User: The target is an IS200/IS605 family transposase from Bacteria, an enzyme family that cuts and rejoins single-stranded DNA; the chain shown may be only one domain of it. The binder is a 72-residue, three-helix miniprotein.
Target sequence: MERDFVTLKTRNHSAYRLCYHLVLSMKYRHKCLSAEMLNRLEVIFTDLLVKWGGELIEFGGEPDHVHLLFEVDPTIRLSDLVKNLKSVSARKMRQEFAEQLRPFYWKPYFWNRAYGLMTTVGQANIETLLKYIENQDDPRQLRPPLTSE
Starting binder: MTSAEIVRMLTQFVRNTIEFGKQQGMDLLVVEVFIGKAVRKRAKKRGLSDRDTQYVLDQATALVDQAIRELQ

Predicted starting complex, target first:
């Protein structure tokens, strides 16, 4: 299947950064990521992206996979970045959560080799979505604002 | 509110947000990320169990997948 990756650059106020959506899944799709592990992964990925001169915009996760939304300079080689994100995070997680991971992995595994990576629209579209979500945040609240409920 | 009522309202929030993303021509996989964060935040605020929260999140994934197929 050859339709999963398209490189596009769109950003309203910074034409020099590309915004990407990266999906990483656990080796064998084990549902081993706890809330604590997901919080730690967000910190690790935040720090790594800063070191690469980029920014983690959003992070989400389920017990068997994570989503990263991030920006980087268009001169960054994505294959090197993704390799680094996967390698460093896997090492730190295996080191820090060894007991929690032991029932799932008998070898030093963490991420699947395959990953999903695609470009996405720029930061302006993210802000539009967040404003819509905020207006839907609590539909049962009785509020006077025109944009709530 | 009962857990069932909270699940119903969160599921409707998910549907509304997917439809908004479709209307705006947004990447629905990106929309899913923000839906997931919002569902977890709202579920935690309401005291919804992890099991019921995951049920809503699984529905969101399925609905996003369906919406993506419909756009092809």
């Amino acid at each position: 299947m050859e339709r999963d990756f398209v490189t596009l650059k769109t950003r309203n106020h910074s034409a020099y950064r590309l915004c990407y959506h990266l999906v990483l899944s656990m080796k064998y799709r084990h549902k081993c990521l706890s809330a604590e592990m997901l919080n730690r992964l967000e910190v690790i990925f935040t720090d790594l992206l800063v070191k690469w001169g980029g920014e983690l915009i959003e992070f989400g996760g389920e017990p068997d996979h994570v989503h990263l939304l991030f920006e980087v300079d268009p001169t960054i080689r994505l294959s090197d970045l993704v390799k680094n994100l996967k390698s460093v995070s896997a090492r730190k997680m295996r080191q820090e959560f060894a007991e929690q991971l032991r029932p799932f992995y008998w070898k030093p595994y963490f991420w699947n080799r395959a990953y999903g990576l695609m470009t996405t629209v720029g930061q302006a579209n993210i802000e539009t979505l967040l404003k819509y979500i905020e207006n839907q945040d609590d539909p049962r609240q009785l509020r006077p604002p025109l944009t709530s409920e | 509110m009962t857990s069932a009522e909270i699940v119903r309202m969160l599921t409707q929030f998910v549907r509304n947000t997917i439809e908004f993303g479709k209307q705006q021509g947004m990447d629905l996989l990106v929309v899913e990320v923000f839906i997931g964060k919002a569902v977890r935040k709202r579920a935690k605020k309401r005291g919804l169990s992890d099991r019921d929260t995951q049920y809503v999140l699984d529905q969101a994934t399925a609905l996003v997948d369906q919406a993506i197929r419909e756009l092809q």
What does the site look like?

Model: It mixes greasy and charged patches. Target helices supply I126, T128, L129, L130, Y132, I133, Q136 and D137. Strands add H21, V23, E58, E62, H65, H67, G116, L117 and M118, and loops add R29, K31, Y115, A124 and N125. The starting binder covers this mainly with helices 1 and 2 and the loop between them. Every structure and binding effect discussed here is computed, not measured.

User: Start with G36R, on the binder's helix 2. Describe the resulting change in predicted affinity.

Model: Predicted affinity rises, by a large margin. The binder's G36 has no side chain and makes no steady contact with the target, whereas R36 forms a salt bridge with target E62. Opposite charges meeting there probably help. The binder also shifts, bringing its loop residues M26 and D27 onto target M118 and G116, so the arginine may not account for the whole gain. G36R is carried forward into the new parent.

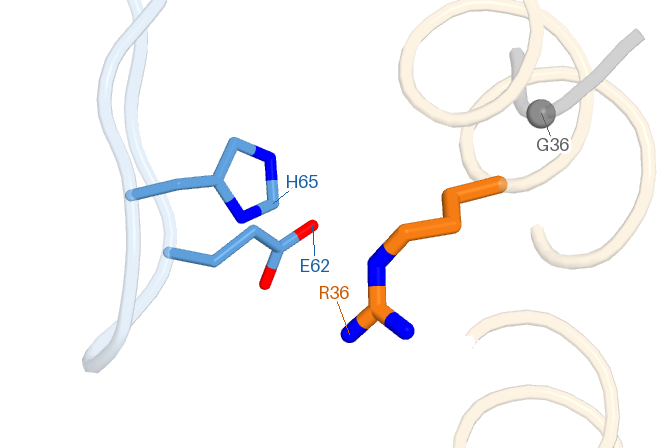
Close-up of G36R, with the old side chain in gray, the new one in orange and target residues E62 and H65 in blue. Dashes in these pictures mark polar contacts in a single prediction; the text goes by what most predictions agree on, which may be fewer bonds.

User: Next, R40I+R42K, also on helix 2. Would this variant hurt the binder's predicted grip on the target?

Model: Yes, the predictions have it weakening binding severely. In the parent, the binder's R40 forms a salt bridge with target E62, and I40 touches nothing steadily. R42 bonds to the backbone of target I133 and pairs with target D137; K42 keeps only the D137 pairing. A neutral, greasy residue cannot replace a positive charge facing an acid, which may be part of the problem, but the two changes are not separated here. The parent stays.

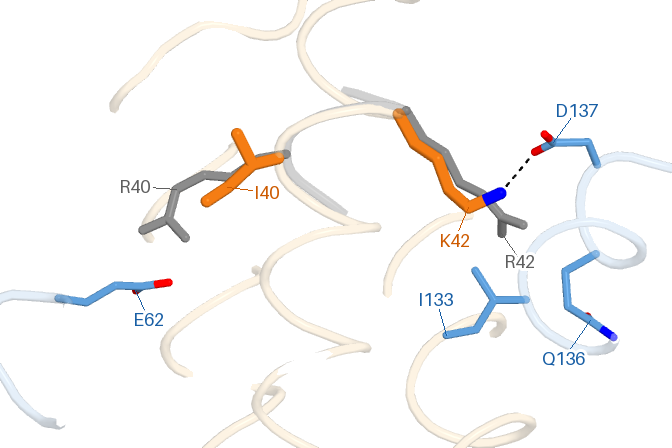
Close-up of R40I and R42K, with target residues E62, I133, Q136 and D137.

User: Say we engineer Q54E+D65E into helix 3. Gain, loss, or no real change in predicted binding?

Model: A clear predicted gain. The binder's Q54 only grazes target K31, while E54 forms a salt bridge with it. At 65, aspartate and glutamate both pair with target R29, so that contact is kept, not added. The new negative charge near K31 is a plausible source of the gain, though the changes were made together. Both join the parent.

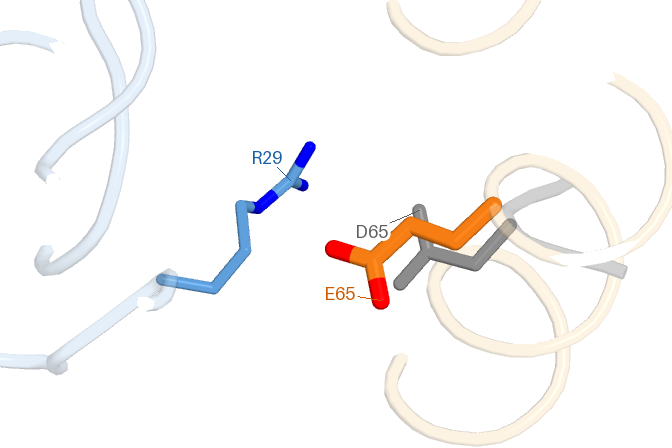
Close-up of D65E, with target residue R29.

User: How is the predicted favourability of binding affected by V33F+F34Y, two neighbours on helix 2?

Model: It goes down, plainly but not drastically. On paper the contacts improve: the binder's V33 packs against target V23 and H67, and F33 adds H21 and H65. Y34 keeps F34's packing on target H21, I126, L129 and L130 and gains a hydrogen bond to H21. The contacts therefore don't explain the loss, and neither change can be singled out. The parent is unchanged.

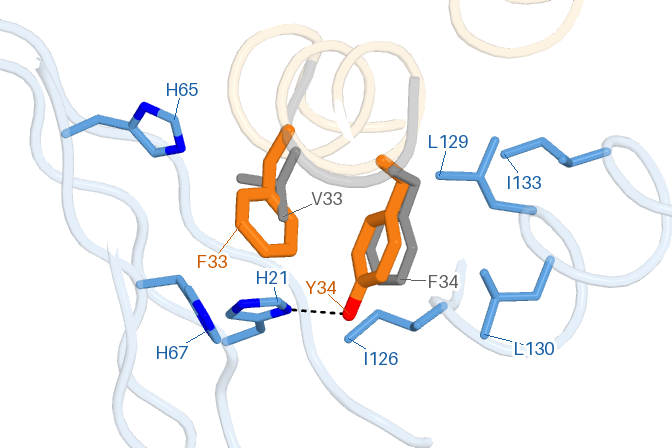
Close-up of V33F and F34Y, with target residues H21, H65, H67, I126, L129, L130 and I133.

User: True or false: the E32K+T61R variant is predicted to bind the target less tightly than the parent does. Position 32 is on helix 2 and 61 on helix 3.

Model: True, and by a wide margin. In the parent, the binder's E32 forms a salt bridge with target R29, and T61 hydrogen-bonds to the same arginine. K32 and R61 hold no steady contact. Both changes bring positive charge towards a positive residue, so repulsion is a likely factor. The binder also shifts, and its loop loses its contacts with target G116, L117 and M118. The pair is dropped.

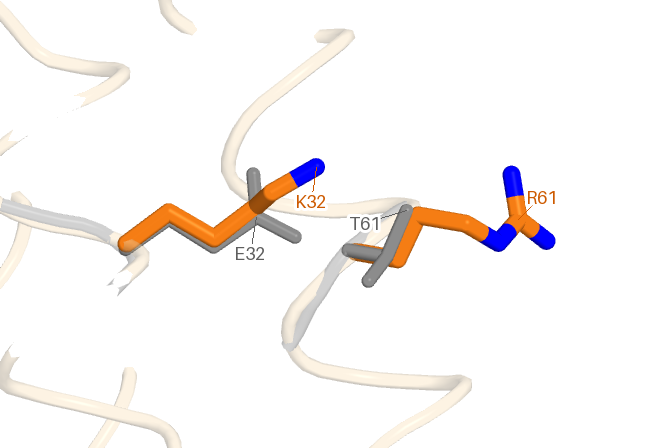
Close-up of E32K and T61R, with the old binder laid onto the new pose and no target residue near enough to be drawn.

User: Can T17E, on helix 1, out-bind the parent in the predictions?

Model: No, it falls far short. The binder's T17 packs against target Y132 and I133. With E17 the model gives no reliable placement of the binder, so there are no new contacts to interpret. A likely reason is that a charged side chain suits this largely greasy spot poorly. The parent keeps T17.

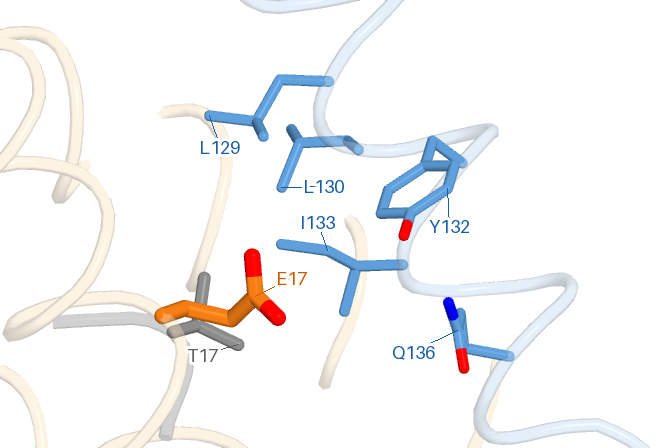
Close-up of T17E, with target residues L129, L130, Y132, I133 and Q136.

User: Now F20M+V30M, on helices 1 and 2. Describe the change in predicted affinity.

Model: Predicted affinity falls steeply. The binder's F20 packs on target T128, L129 and Y132; M20 keeps the last two. V30 sits against target H21, G116, L117 and M118, but M30 touches only I126. The binder shifts too: K37 gains a salt bridge with target E58, while M26 and D27 lose their hold on G116, L117 and M118. The longer side chain at 30 may not fit where valine did, but the two changes remain entangled. Neither is kept.

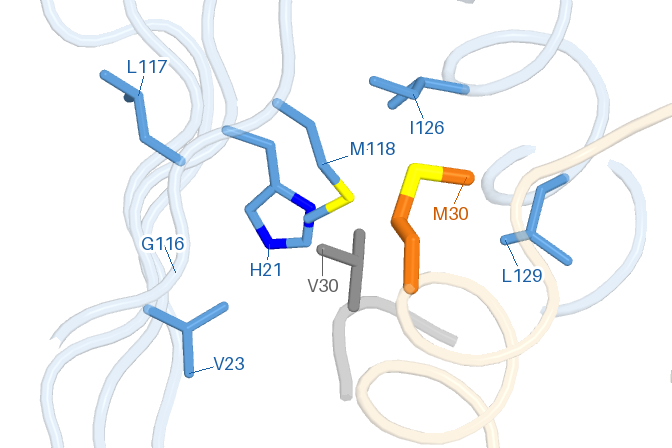
Close-up of V30M, with target residues H21, V23, G116, L117, M118, I126 and L129.

User: Would K37F, on helix 2, hurt the binder's predicted grip on the target?

Model: Yes, it is expected to weaken binding greatly. The binder's K37 has only a marginal contact with target E58. The F37 variant gets no dependable modelled pose, so its contacts can't be read. One reasonable inference is that a greasy ring is a poor substitute for a positive charge beside an acid. K37 stays in the parent.

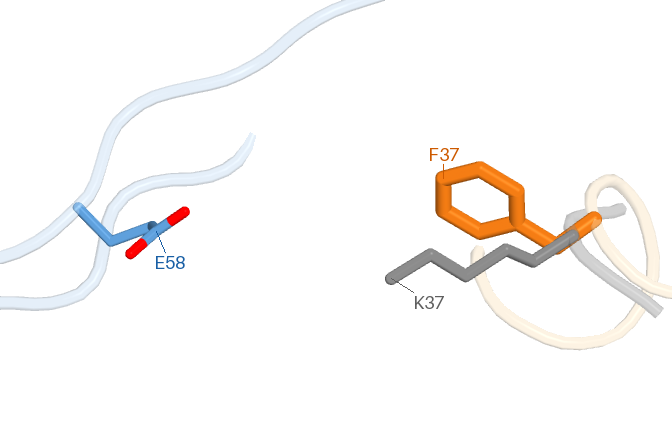
Close-up of K37F, with target residue E58.

User: Say we engineer F20L+L29I into the binder, on helices 1 and 2. Gain, loss, or no real change in predicted binding?

Model: A large predicted loss. The binder's F20 gives up target T128, L129 and Y132, and L20 packs on I133 instead. I29 keeps L29's contacts with target V23, Y115 and G116 and adds A114. The lost contacts are thus at 20, where leucine lacks phenylalanine's broad aromatic ring, but no variant isolates that change. The parent is retained.

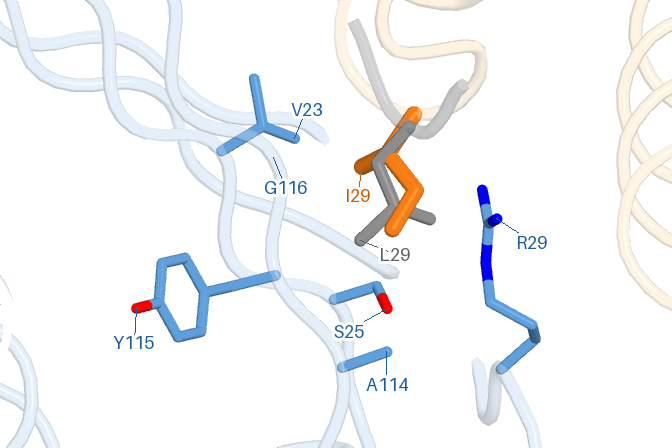
Close-up of L29I, with target residues V23, S25, R29, A114, Y115 and G116.

User: How is the predicted favourability of binding affected by D27N+A38G? Position 27 is in the loop between helices 1 and 2, and 38 is on helix 2.

Model: It goes up, clearly. Yet the binder's D27 loses its hydrogen bond to the backbone of target L117; N27 packs on target G116 and M118. A38 barely meets target I133, and G38 doesn't reach the target at all. Nearby, M26 swaps target N125 for A124, and T17 loses Y132. These contacts don't account for the gain, and it can't be assigned to either change. Both enter the parent, alongside G36R, Q54E and D65E.

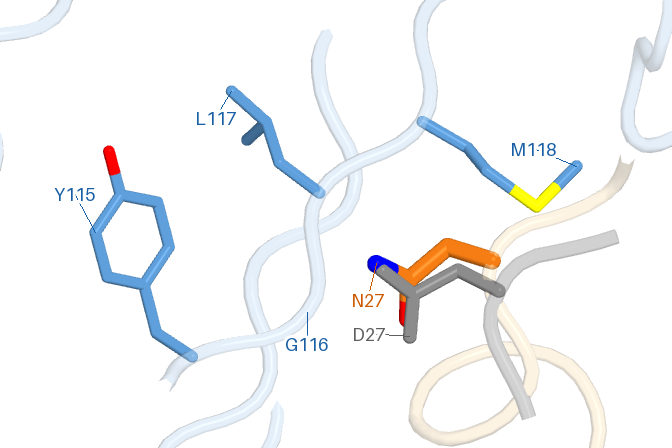
Close-up of D27N, with target residues Y115, G116, L117 and M118.

User: True or false: R36Y, at the helix 2 position already changed once, is predicted to bind less tightly than the parent.

Model: False; predicted binding is roughly equal. The binder's R36 pairs with target E62 and packs on H65. Y36 loses the salt bridge but packs on both residues. Contact from the aromatic ring may make up for the missing charge. With no real advantage, R36Y isn't adopted.

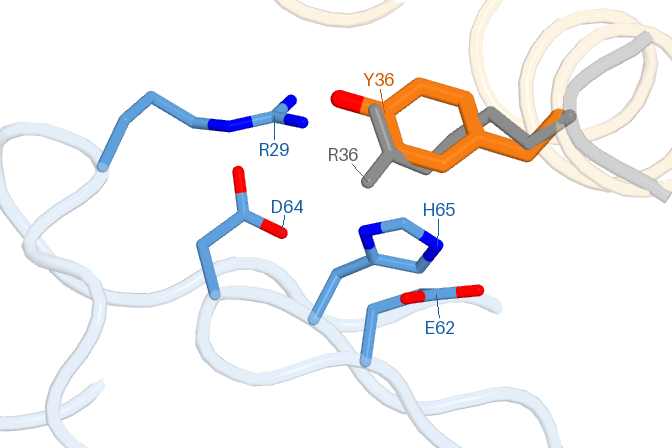
Close-up of R36Y, with target residues R29, E62, D64 and H65.

User: Can E32K+K37R, both on helix 2, out-bind the parent in the predictions?

Model: No, it falls far short. The parent's E32 has its salt bridge with target R29, and K37 lightly touches target E58 and H67. The double variant has no trustworthy modelled pose, so its contacts are unknown. K32 would put positive charge near R29 while R37 keeps the charge of K37, which makes E32K the natural suspect, though this design alone can't settle it. The parent stands.

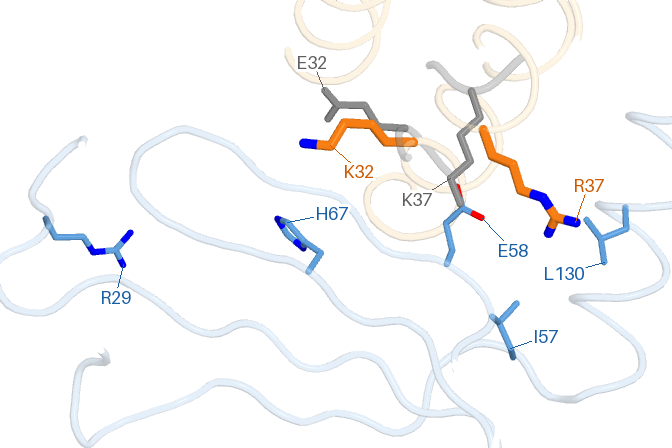
Close-up of E32K and K37R, with target residues R29, I57, E58, H67 and L130.

User: Then take K37R alone. Describe the change in predicted affinity.

Model: Predicted affinity holds steady. The binder's R37 forms a hydrogen bond with target H67, where K37 has only slight contact with E58 and H67. Keeping the positive charge probably explains why the swap is tolerated. It also strengthens the case that E32K did most of the damage in the previous pair. The parent keeps K37.

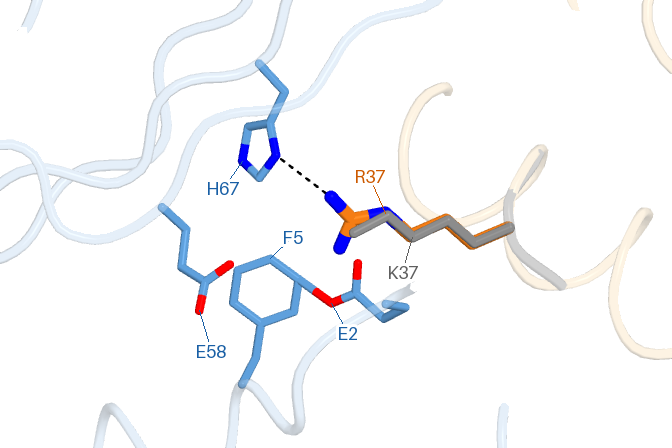
Close-up of K37R, with target residues E2, F5, E58 and H67.

User: Would Q24V+R36Y hurt the binder's predicted grip? Position 24 is near the end of helix 1.

Model: Yes, the prediction is a large loss. The binder's Q24 only skims target A124 and T128, and V24 has no steady contact. Y36 again exchanges the E62 salt bridge for packing on E62 and H65. Nearby, M26 loses target A124 and T128, and V30 loses L117. Since R36Y alone is neutral, Q24V looks responsible, at least in this combination, but such slight contacts don't show why. Neither change is kept.

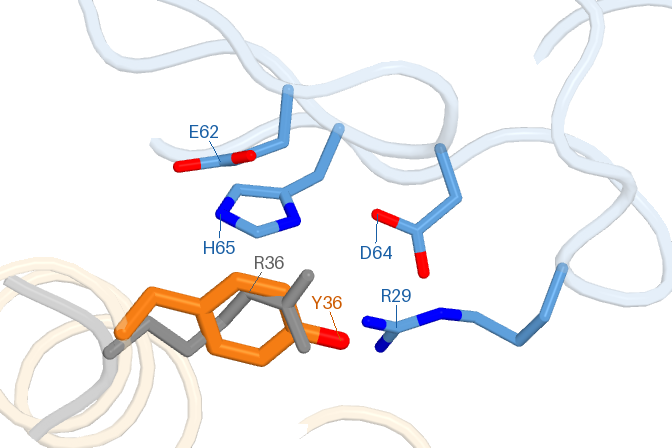
Close-up of R36Y, with target residues R29, E62, D64 and H65.

User: Say we engineer R42Q into helix 2. Gain, loss, or no real change in predicted binding?

Model: A plain predicted loss. The binder's R42 bonds to the backbone of target I133 and forms a salt bridge with D137. Q42 manages only a hydrogen bond to D137. Glutamine is polar but uncharged, so weaker attraction to that acid is a sensible explanation. T17 regains contact with target Y132, evidently without making up the difference. R42 remains.

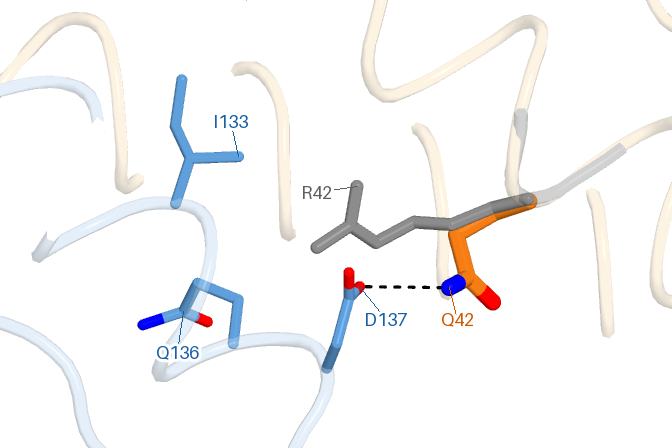
Close-up of R42Q, with target residues I133, Q136 and D137.

User: How is the predicted favourability of binding affected by E32Q+R42Y, both on helix 2?

Model: It goes down sharply. The binder's E32 trades its salt bridge with target R29 for a faint touch from Q32. Y42 is well occupied: it bonds to the backbone of target I133 and D137 and packs on Q136, D137 and L142. Still, both changes remove a charge that faces its opposite, which probably costs more than the new packing returns. How the loss divides between them is unresolved. The parent is unchanged.

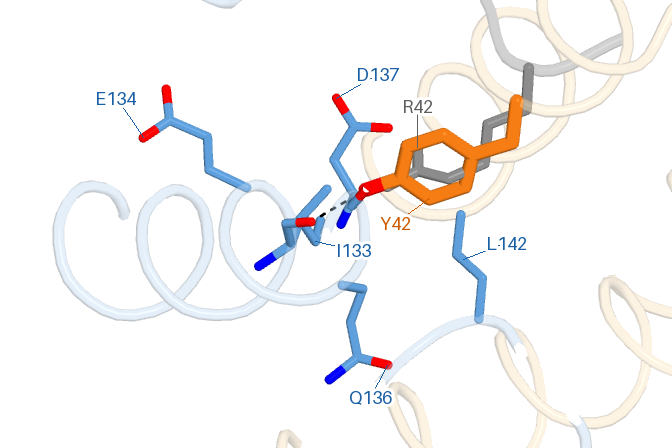
Close-up of R42Y, with target residues I133, E134, Q136, D137 and L142.

User: Which design comes out best overall?

Model: The parent carrying G36R, Q54E, D65E, D27N and A38G, which is predicted to bind far better than the starting design.
Best binder: MTSAEIVRMLTQFVRNTIEFGKQQGMNLLVVEVFIRKGVRKRAKKRGLSDRDTEYVLDQATALVEQAIRELQ

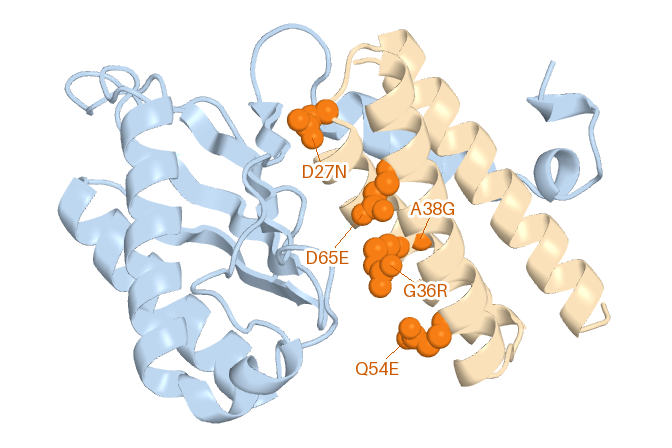
The whole complex, with the target in pale blue, the binder in pale orange and the side chains that differ from the start as orange spheres.

User: So what does this target want from a binder?

Model: Above all, the predictions favor matched charges. Target E62 and D137 call for positive side chains: arginine at binder positions 40 and 42, with 42 the better supported because R42Q fails alone. Position 36 takes arginine or tyrosine about equally well. Position 37 accepts lysine or arginine but not phenylalanine. Target R29 calls for acids, so keep glutamate at 32 and an acid at 65. Target K31 also favors an acid nearby; in the best design D58 pairs with it, while E54 no longer holds a steady contact.

The greasy surface wants well-fitted, uncharged side chains. Phenylalanine at 20 and valine at 30 look valuable, though their replacements were only tried in pairs. Keep threonine at 17 rather than glutamate, and glutamine at 24 rather than valine. V33 and F34 are best left together, since enlarging one and adding a hydroxyl to the other lowers predicted binding despite extra contacts.

Avoid positive charge facing R29, and avoid losing the positive charges that face the target's acids. And don't simply count contacts: D27N+A38G is favored with fewer obvious ones, for reasons the model doesn't reveal.